Client: The target is a chromosome segregation ATPase from Yersinia.

Target sequence: MIDNNPIQSMLDDLQGRYSKLNSDLEKLKDHQKNVELLQNRANFDDKAREVLLRLDAAFPDGFKKEKTKIMSCISQLKIQFKQLETQLENMNTTNNK

Starting binder: SKLKKKILRKLKKAKENADEIEELLGADEDDDDEDAFEEAMEMYEKSRKLMKMIRRLLRKLRNGNGDEDDDDEEEEEEDQ

Predicted structure:
Amino acid sequence: MIDNNPIQSMLDDLQGRYSKLNSDLEKLKDHQKNVELLQNRANFDDKAREVLLRLDAAFPDGFKKEKTKIMSCISQLKIQFKQLETQLENMNTTNNK
Amino acid sequence: SKLKKKILRKLKKAKENADEIEELLGADEDDDDEDAFEEAMEMYEKSRKLMKMIRRLLRKLRNGNGDEDDDDEEEEEEDQ
């Protein structure tokens, strides 16, 4: 049996990392949307300013820390894509052309 | 070998989508707005479809060379 199990395992890891990345992106998108809405209203709405203060407390550095994690994950994904590409190029699963 | 080339082509597209996500999020720009994250999520969805196709092609590769009946289905993946 010509075996591509290492490649499938790498693909499974990639899919897992992508799924986590998408979940993190969705969370950041929702938080950024809420912050922008509140920032626009905070100039003349004290309740919006109070909610914004609570969000700032939950994310004291804004979203910079979470963005850095996402960029690191993307860097790892690119490395895994390269490794998978190399494995496929080195793979001779059959002797036919 | 044709299946291997199809898998490599789809892998390269998925890698390019990861590059575009990195560009959309920017390393030193202050474009952390909702639109940038939403565009990055669209690139994720494109890569998800590509990885699903790669899994299918790997299954065909394990079974030997089958027909090439899915090489015309990706013309709509034109990125623009």

Consultant: All structures and binding effects discussed here are predictions, not measurements.

Client: What do the binder mutations D31→E, Y44→I and M51→L do?

Consultant: Together they are predicted to strengthen binding greatly, and this variant becomes the reference. In helix 2, I44 keeps target Y18 and N22 but trades S19 for L21, while L51 keeps target L14 and Y18 and trades L11 for Q15. Loop residue E31 has no lasting contact. Compact aliphatic side chains may fit better around Y18, though no mutation is isolated.

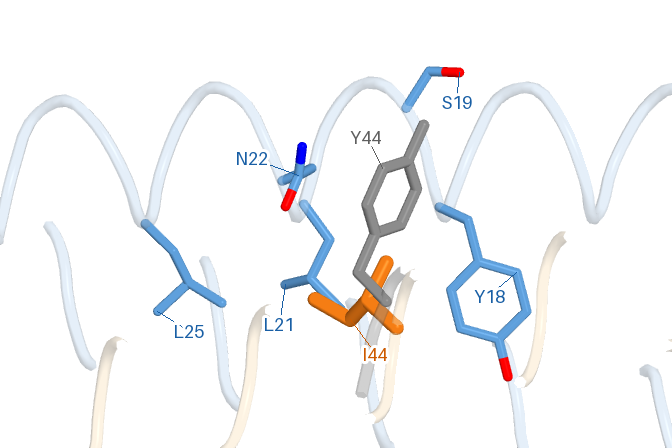
Y44→I near target Y18, L21 and N22, with the old side chain gray, the new one orange and target residues blue. The close-ups each come from a single predicted structure, whose polar contacts are dashed; only those that persist from model to model count as bonds in the text.

Client: What about L25→M, R48→A and L51→K?

Consultant: This variant underperforms badly in silico and cannot be placed reliably on the target. In the reference, binder L25 meets target L25, R48 meets Q15 and Y18, and L51 lies against L14, Q15 and Y18. Burying lysine's charge there could be costly.

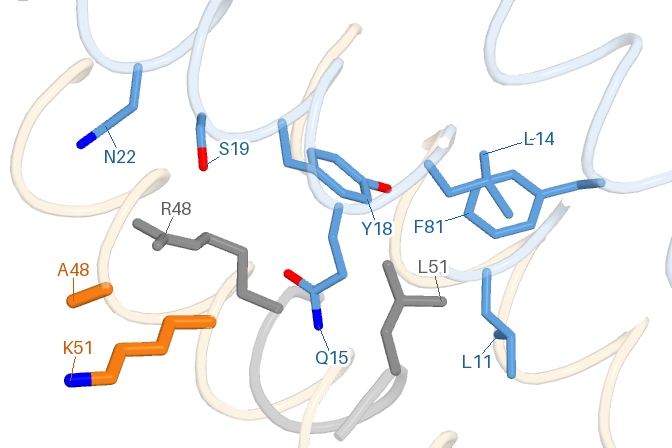
L51→K and R48→A overlaid on the earlier pose, near target L14, Q15 and Y18.

Client: And F37→L, L51→F and R62→Y?

Consultant: The predicted effect is negative. In helix 2, L37 keeps target L28 and K29 but loses L25, F51 additionally reaches target F81, and position 62 shifts from target I2 to D3. Thinner packing at 37 or crowding at 51 may be responsible.

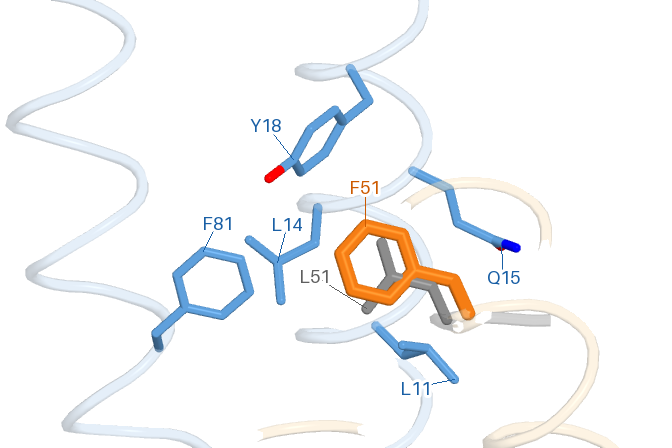
L51→F among target L14, Q15, Y18 and F81.

Client: How do D28→W, D33→N and I44→Y fare?

Consultant: They are predicted to weaken binding sharply. In the loop, W28 gains packing against target L28, Q32, K67 and I70, while N33 has no stable partner. Y44 hydrogen-bonds to the target Y18 backbone but loses L21. That fits a preference for isoleucine at 44, although the loop mutations could also hurt.

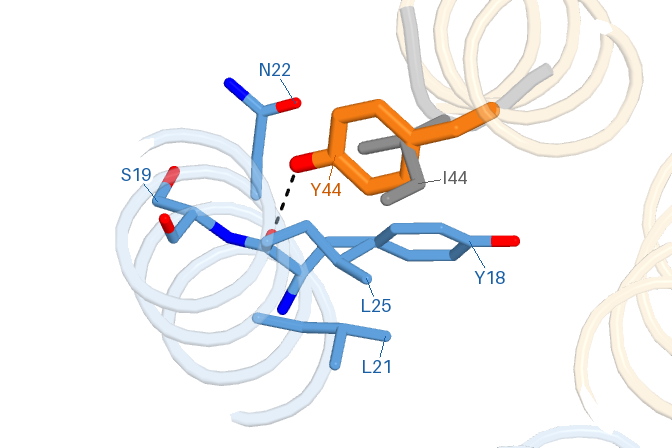
I44→Y beside target Y18, L21 and N22.

Client: What happens with K15→M and D32→I?

Consultant: The variant outperforms in silico and becomes the reference. In helix 1, M15 gives up a salt bridge to target E85 and lies along F81, K82 and E85. In the loop, I32 keeps its backbone hydrogen bond to target Q32 and adds contact with F63 and K67, plausibly covering nonpolar surface that aspartate suits poorly.

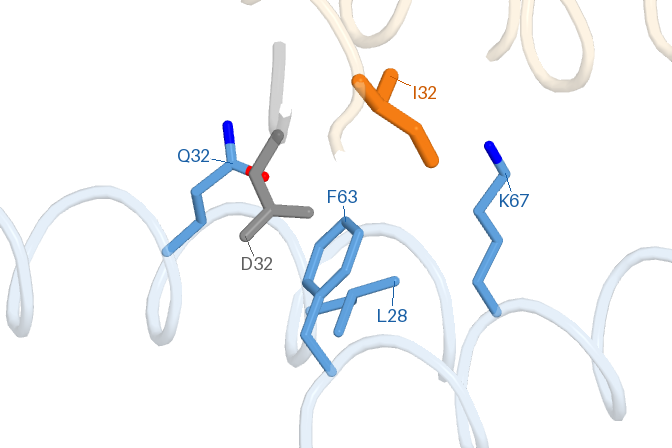
D32→I near target Q32, F63 and K67.

Client: How about K4→A with I32→K?

Consultant: Binding is predicted to weaken. Binder K4, in helix 1, hydrogen-bonds to the backbone of target L88 and E89, whereas alanine only grazes N92. K32 keeps the backbone bond to target Q32 but loses F63 and K67, perhaps repelled by the latter. Either loss could matter.

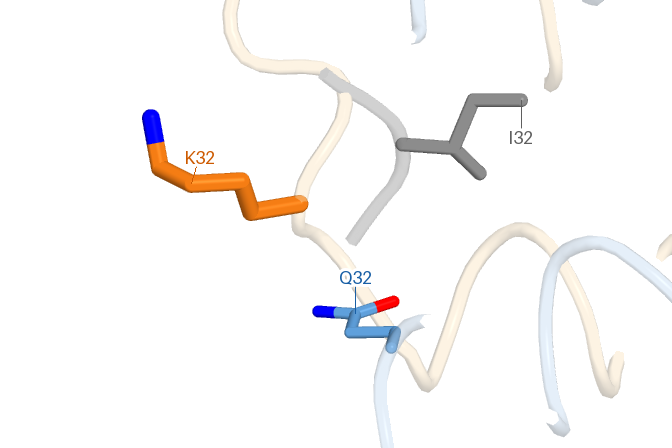
I32→K near target Q32, with the old binder overlaid on the new pose.

Client: And E22→D, F37→Y and R55→K?

Consultant: The predicted effect is neutral, so the reference stays. D22 keeps the salt bridge to target K78 but loses M71. Y37 retains its packing and hydrogen-bonds to target Q32. K55 still pairs with target D12 and adds a hydrogen bond to Q15. Losses elsewhere, including binder I32 against target F63, may offset the gains.

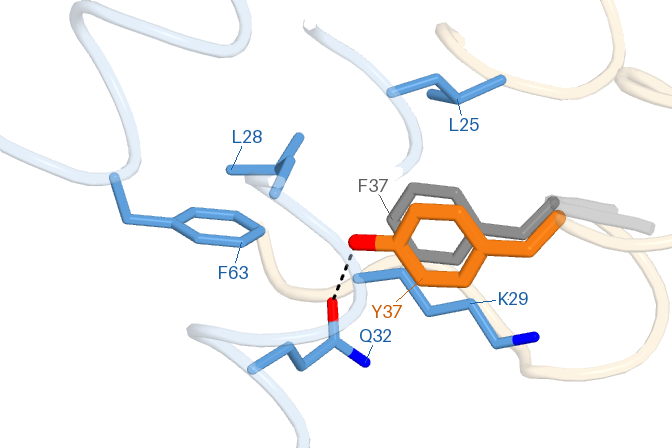
F37→Y among target L25, L28, K29 and Q32.

Client: What comes of K4→G and L51→R?

Consultant: This pair underperforms in silico. G4 loses the hydrogen bonds to target L88 and E89, and glycine tends to destabilize helices. R51 hydrogen-bonds to target Q15 and the L11 backbone but leaves Y18. Polar bonds may not repay lost nonpolar packing, though G4 could also explain the result.

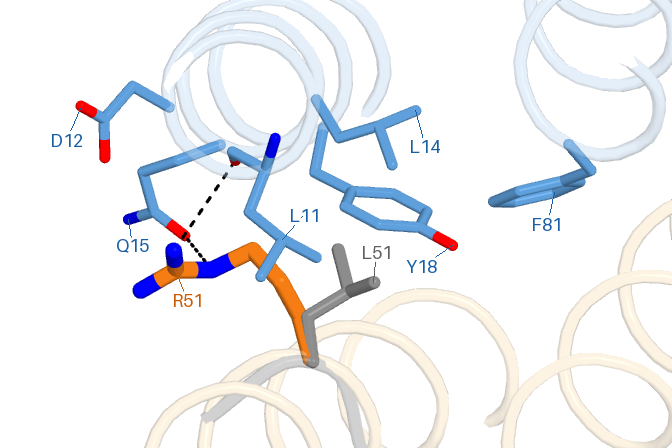
L51→R near target L11, L14, Q15 and Y18.

Client: What about D30→E, F37→Y and S47→T?

Consultant: Predicted binding is essentially unchanged. Loop residue E30 gains a backbone hydrogen bond to target K67, Y37 again bonds to target Q32, and T47 rests against target Y18 as serine does. The added bonds may merely replace bonds to water.

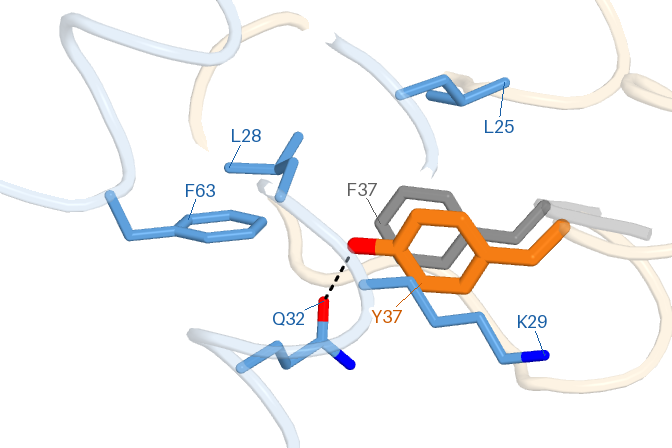
F37→Y beside target L28, K29 and Q32.

Client: And just F37→Y with R55→K?

Consultant: The variant ties with the reference in silico. Y37 preserves the ring's contacts with target L25, L28 and K29, and K55 preserves those with target L11 and D12. Their new hydrogen bonds to Q32 and Q15 bring no evident advantage.

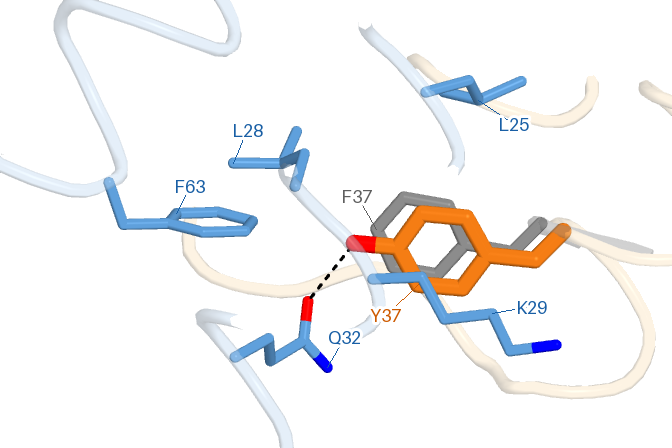
F37→Y with target L25, Q32 and F63.

Client: What do R55→V and D67→Y do?

Consultant: They have little predicted effect. V55 still touches target L11 but loses the salt bridge to D12, suggesting that this charge pair is dispensable. Loop position 67 has no persistent target contact either way.

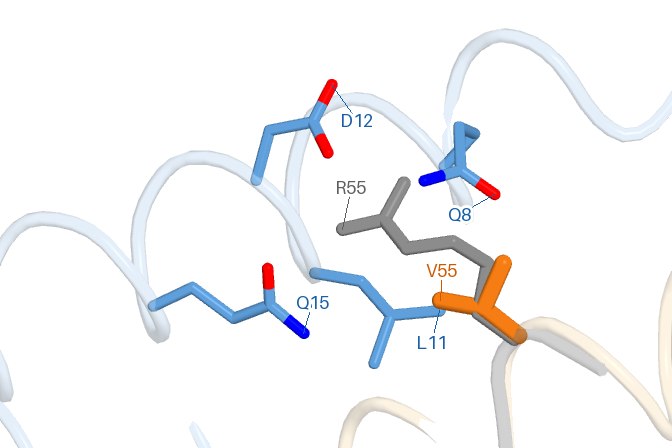
R55→V near target L11 and D12.

Client: How do L11→F and F37→D fare?

Consultant: The predicted effect is strongly negative, and no dependable binding pose emerges. In the reference, binder L11 fits against target F81, L84 and E85, and F37 covers target L25, L28 and K29. Phenylalanine might crowd the former site, while aspartate would put a charge against leucines in the latter.

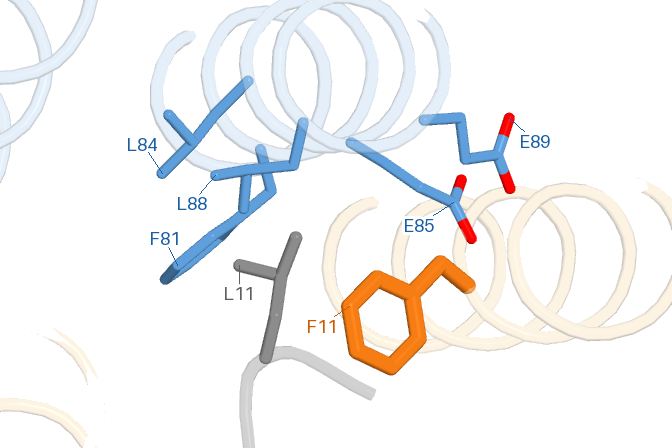
L11→F overlaid on the earlier pose, near target F81, L84 and E85.

Client: What about D19→I and K52→R?

Consultant: Predicted binding holds steady. I19, in helix 1, loses the salt bridge to target K78, and position 52 only brushes target Q15 with either residue. Binder E22 also pairs with K78, which may make D19 redundant.

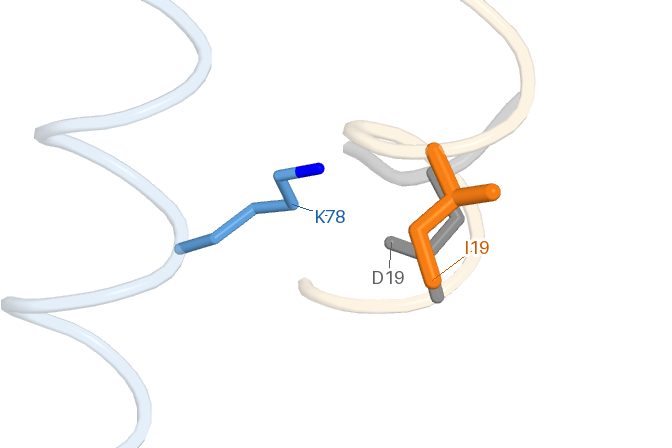
D19→I beside target K78.

Client: And E22→D with D67→P?

Consultant: This variant matches the reference in silico. The shorter D22 loses target M71 but keeps I74 and the K78 salt bridge, so either acid seems adequate. P67 makes no regular contact with the target.

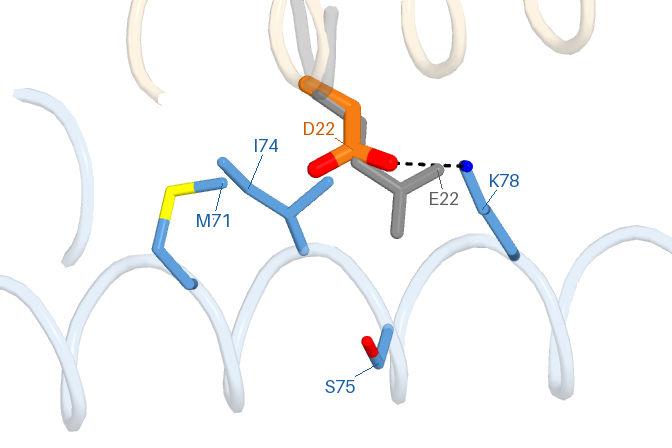
E22→D near target M71, I74 and K78.

Client: What happens with K2→L and A14→Y?

Consultant: They are predicted to weaken binding greatly. Both sit in helix 1, where position 2 has no stable target contact before or after. A14 meets target F81, and tyrosine also reaches Y18. That extra contact does not explain the drop, but a bulky ring may disturb the close fit between the helices.

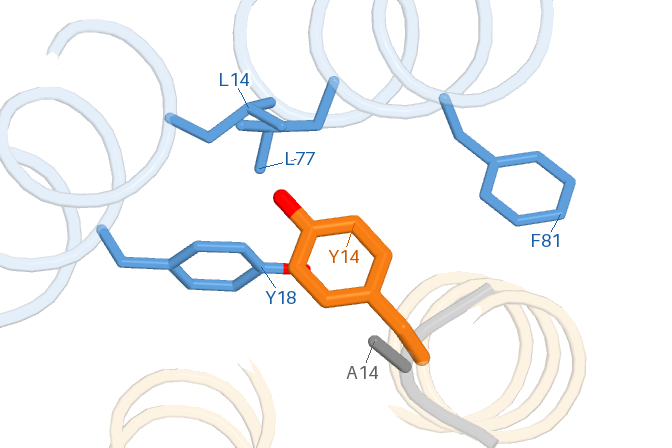
A14→Y near target Y18 and F81.

Client: How about S47→T, R48→M and N65→E?

Consultant: The predicted effect is negligible. T47 and M48 both stay against target Y18, although M48 loses arginine's hydrogen bonds to target Q15 and S19. Those bonds appear optional. Loop residue E65 has no consistent partner.

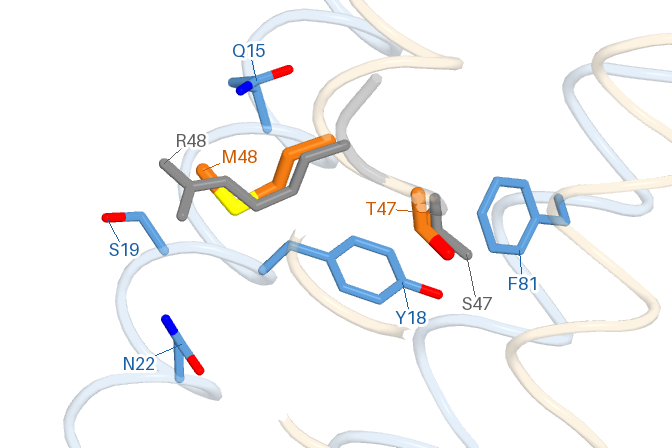
R48→M and S47→T near target Q15, Y18 and S19.

Client: And M15→K with N65→E?

Consultant: The variant performs about equally in silico. K15 keeps target F81, loses K82 and restores the E85 salt bridge, while E65 again has no settled contact. Since reversing K15→M costs little here, D32→I probably supplies that pair's earlier gain.

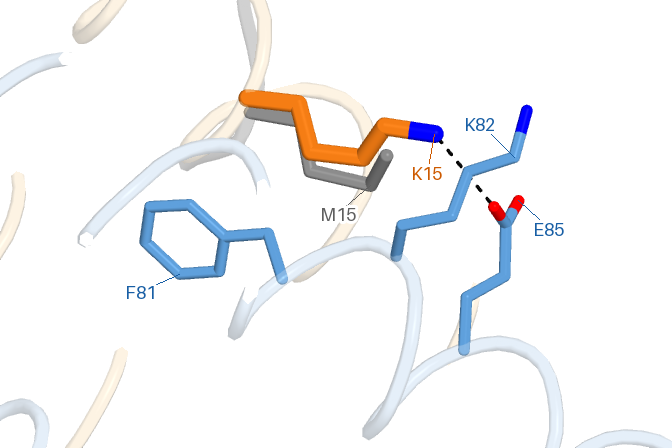
M15→K beside target F81, K82 and E85.

Client: What do E29→D and R48→Q do?

Consultant: Predicted binding barely moves. Loop residue D29 settles against target K64, which glutamate only skims. Q48 keeps target Y18 without the hydrogen bonds to Q15 and S19, again suggesting a tolerant position.

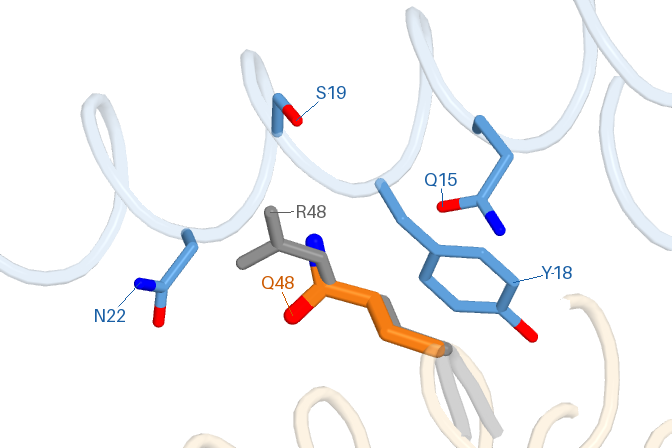
R48→Q near target Q15, Y18 and S19.

Client: Which design is best overall?

Consultant: The reference carrying K15→M, D31→E, D32→I, Y44→I and M51→L. It far outperforms the starting binder in silico, with a confidently modelled interface.

Final sequence: SKLKKKILRKLKKAMENADEIEELLGADEDEIDEDAFEEAMEMIEKSRKLLKMIRRLLRKLRNGNGDEDDDDEEEEEEDQ

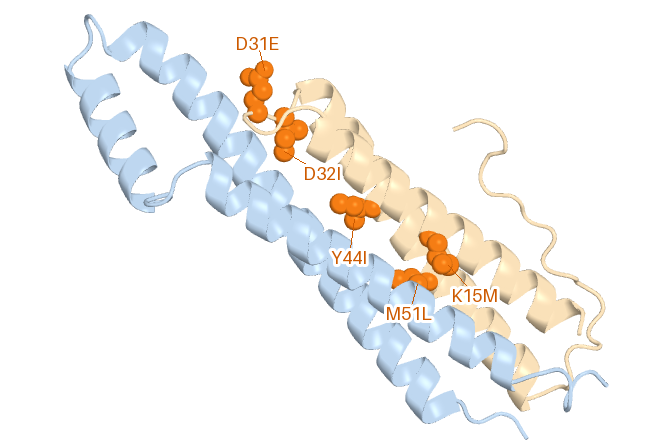
The final complex, with the target pale blue, the binder pale orange and side chains that differ from the start as orange spheres.

Client: What does this target want from a binder?

Consultant: The predictions favor well-sized nonpolar side chains along both helices and their connecting loop, though grouped mutations make each preference an inference. Helix 2 does best with isoleucine at 44 and leucine at 51 around target Y18, and phenylalanine or tyrosine at 37 over target L25 and L28. The loop favors isoleucine at 32 against target F63 and K67. In helix 1, keep leucine at 11 and a small residue at 14 against target F81, plus lysine at 4 for the backbone of target L88 and E89.

Avoid charge at binder positions 32, 37 and 51, aromatic rings at 11, 14, 44 and 51, and very short side chains at 4. Positions 15, 19, 22, 47, 48 and 55 tolerate the substitutions tried, and extra hydrogen bonds are no reliable route to stronger predicted binding.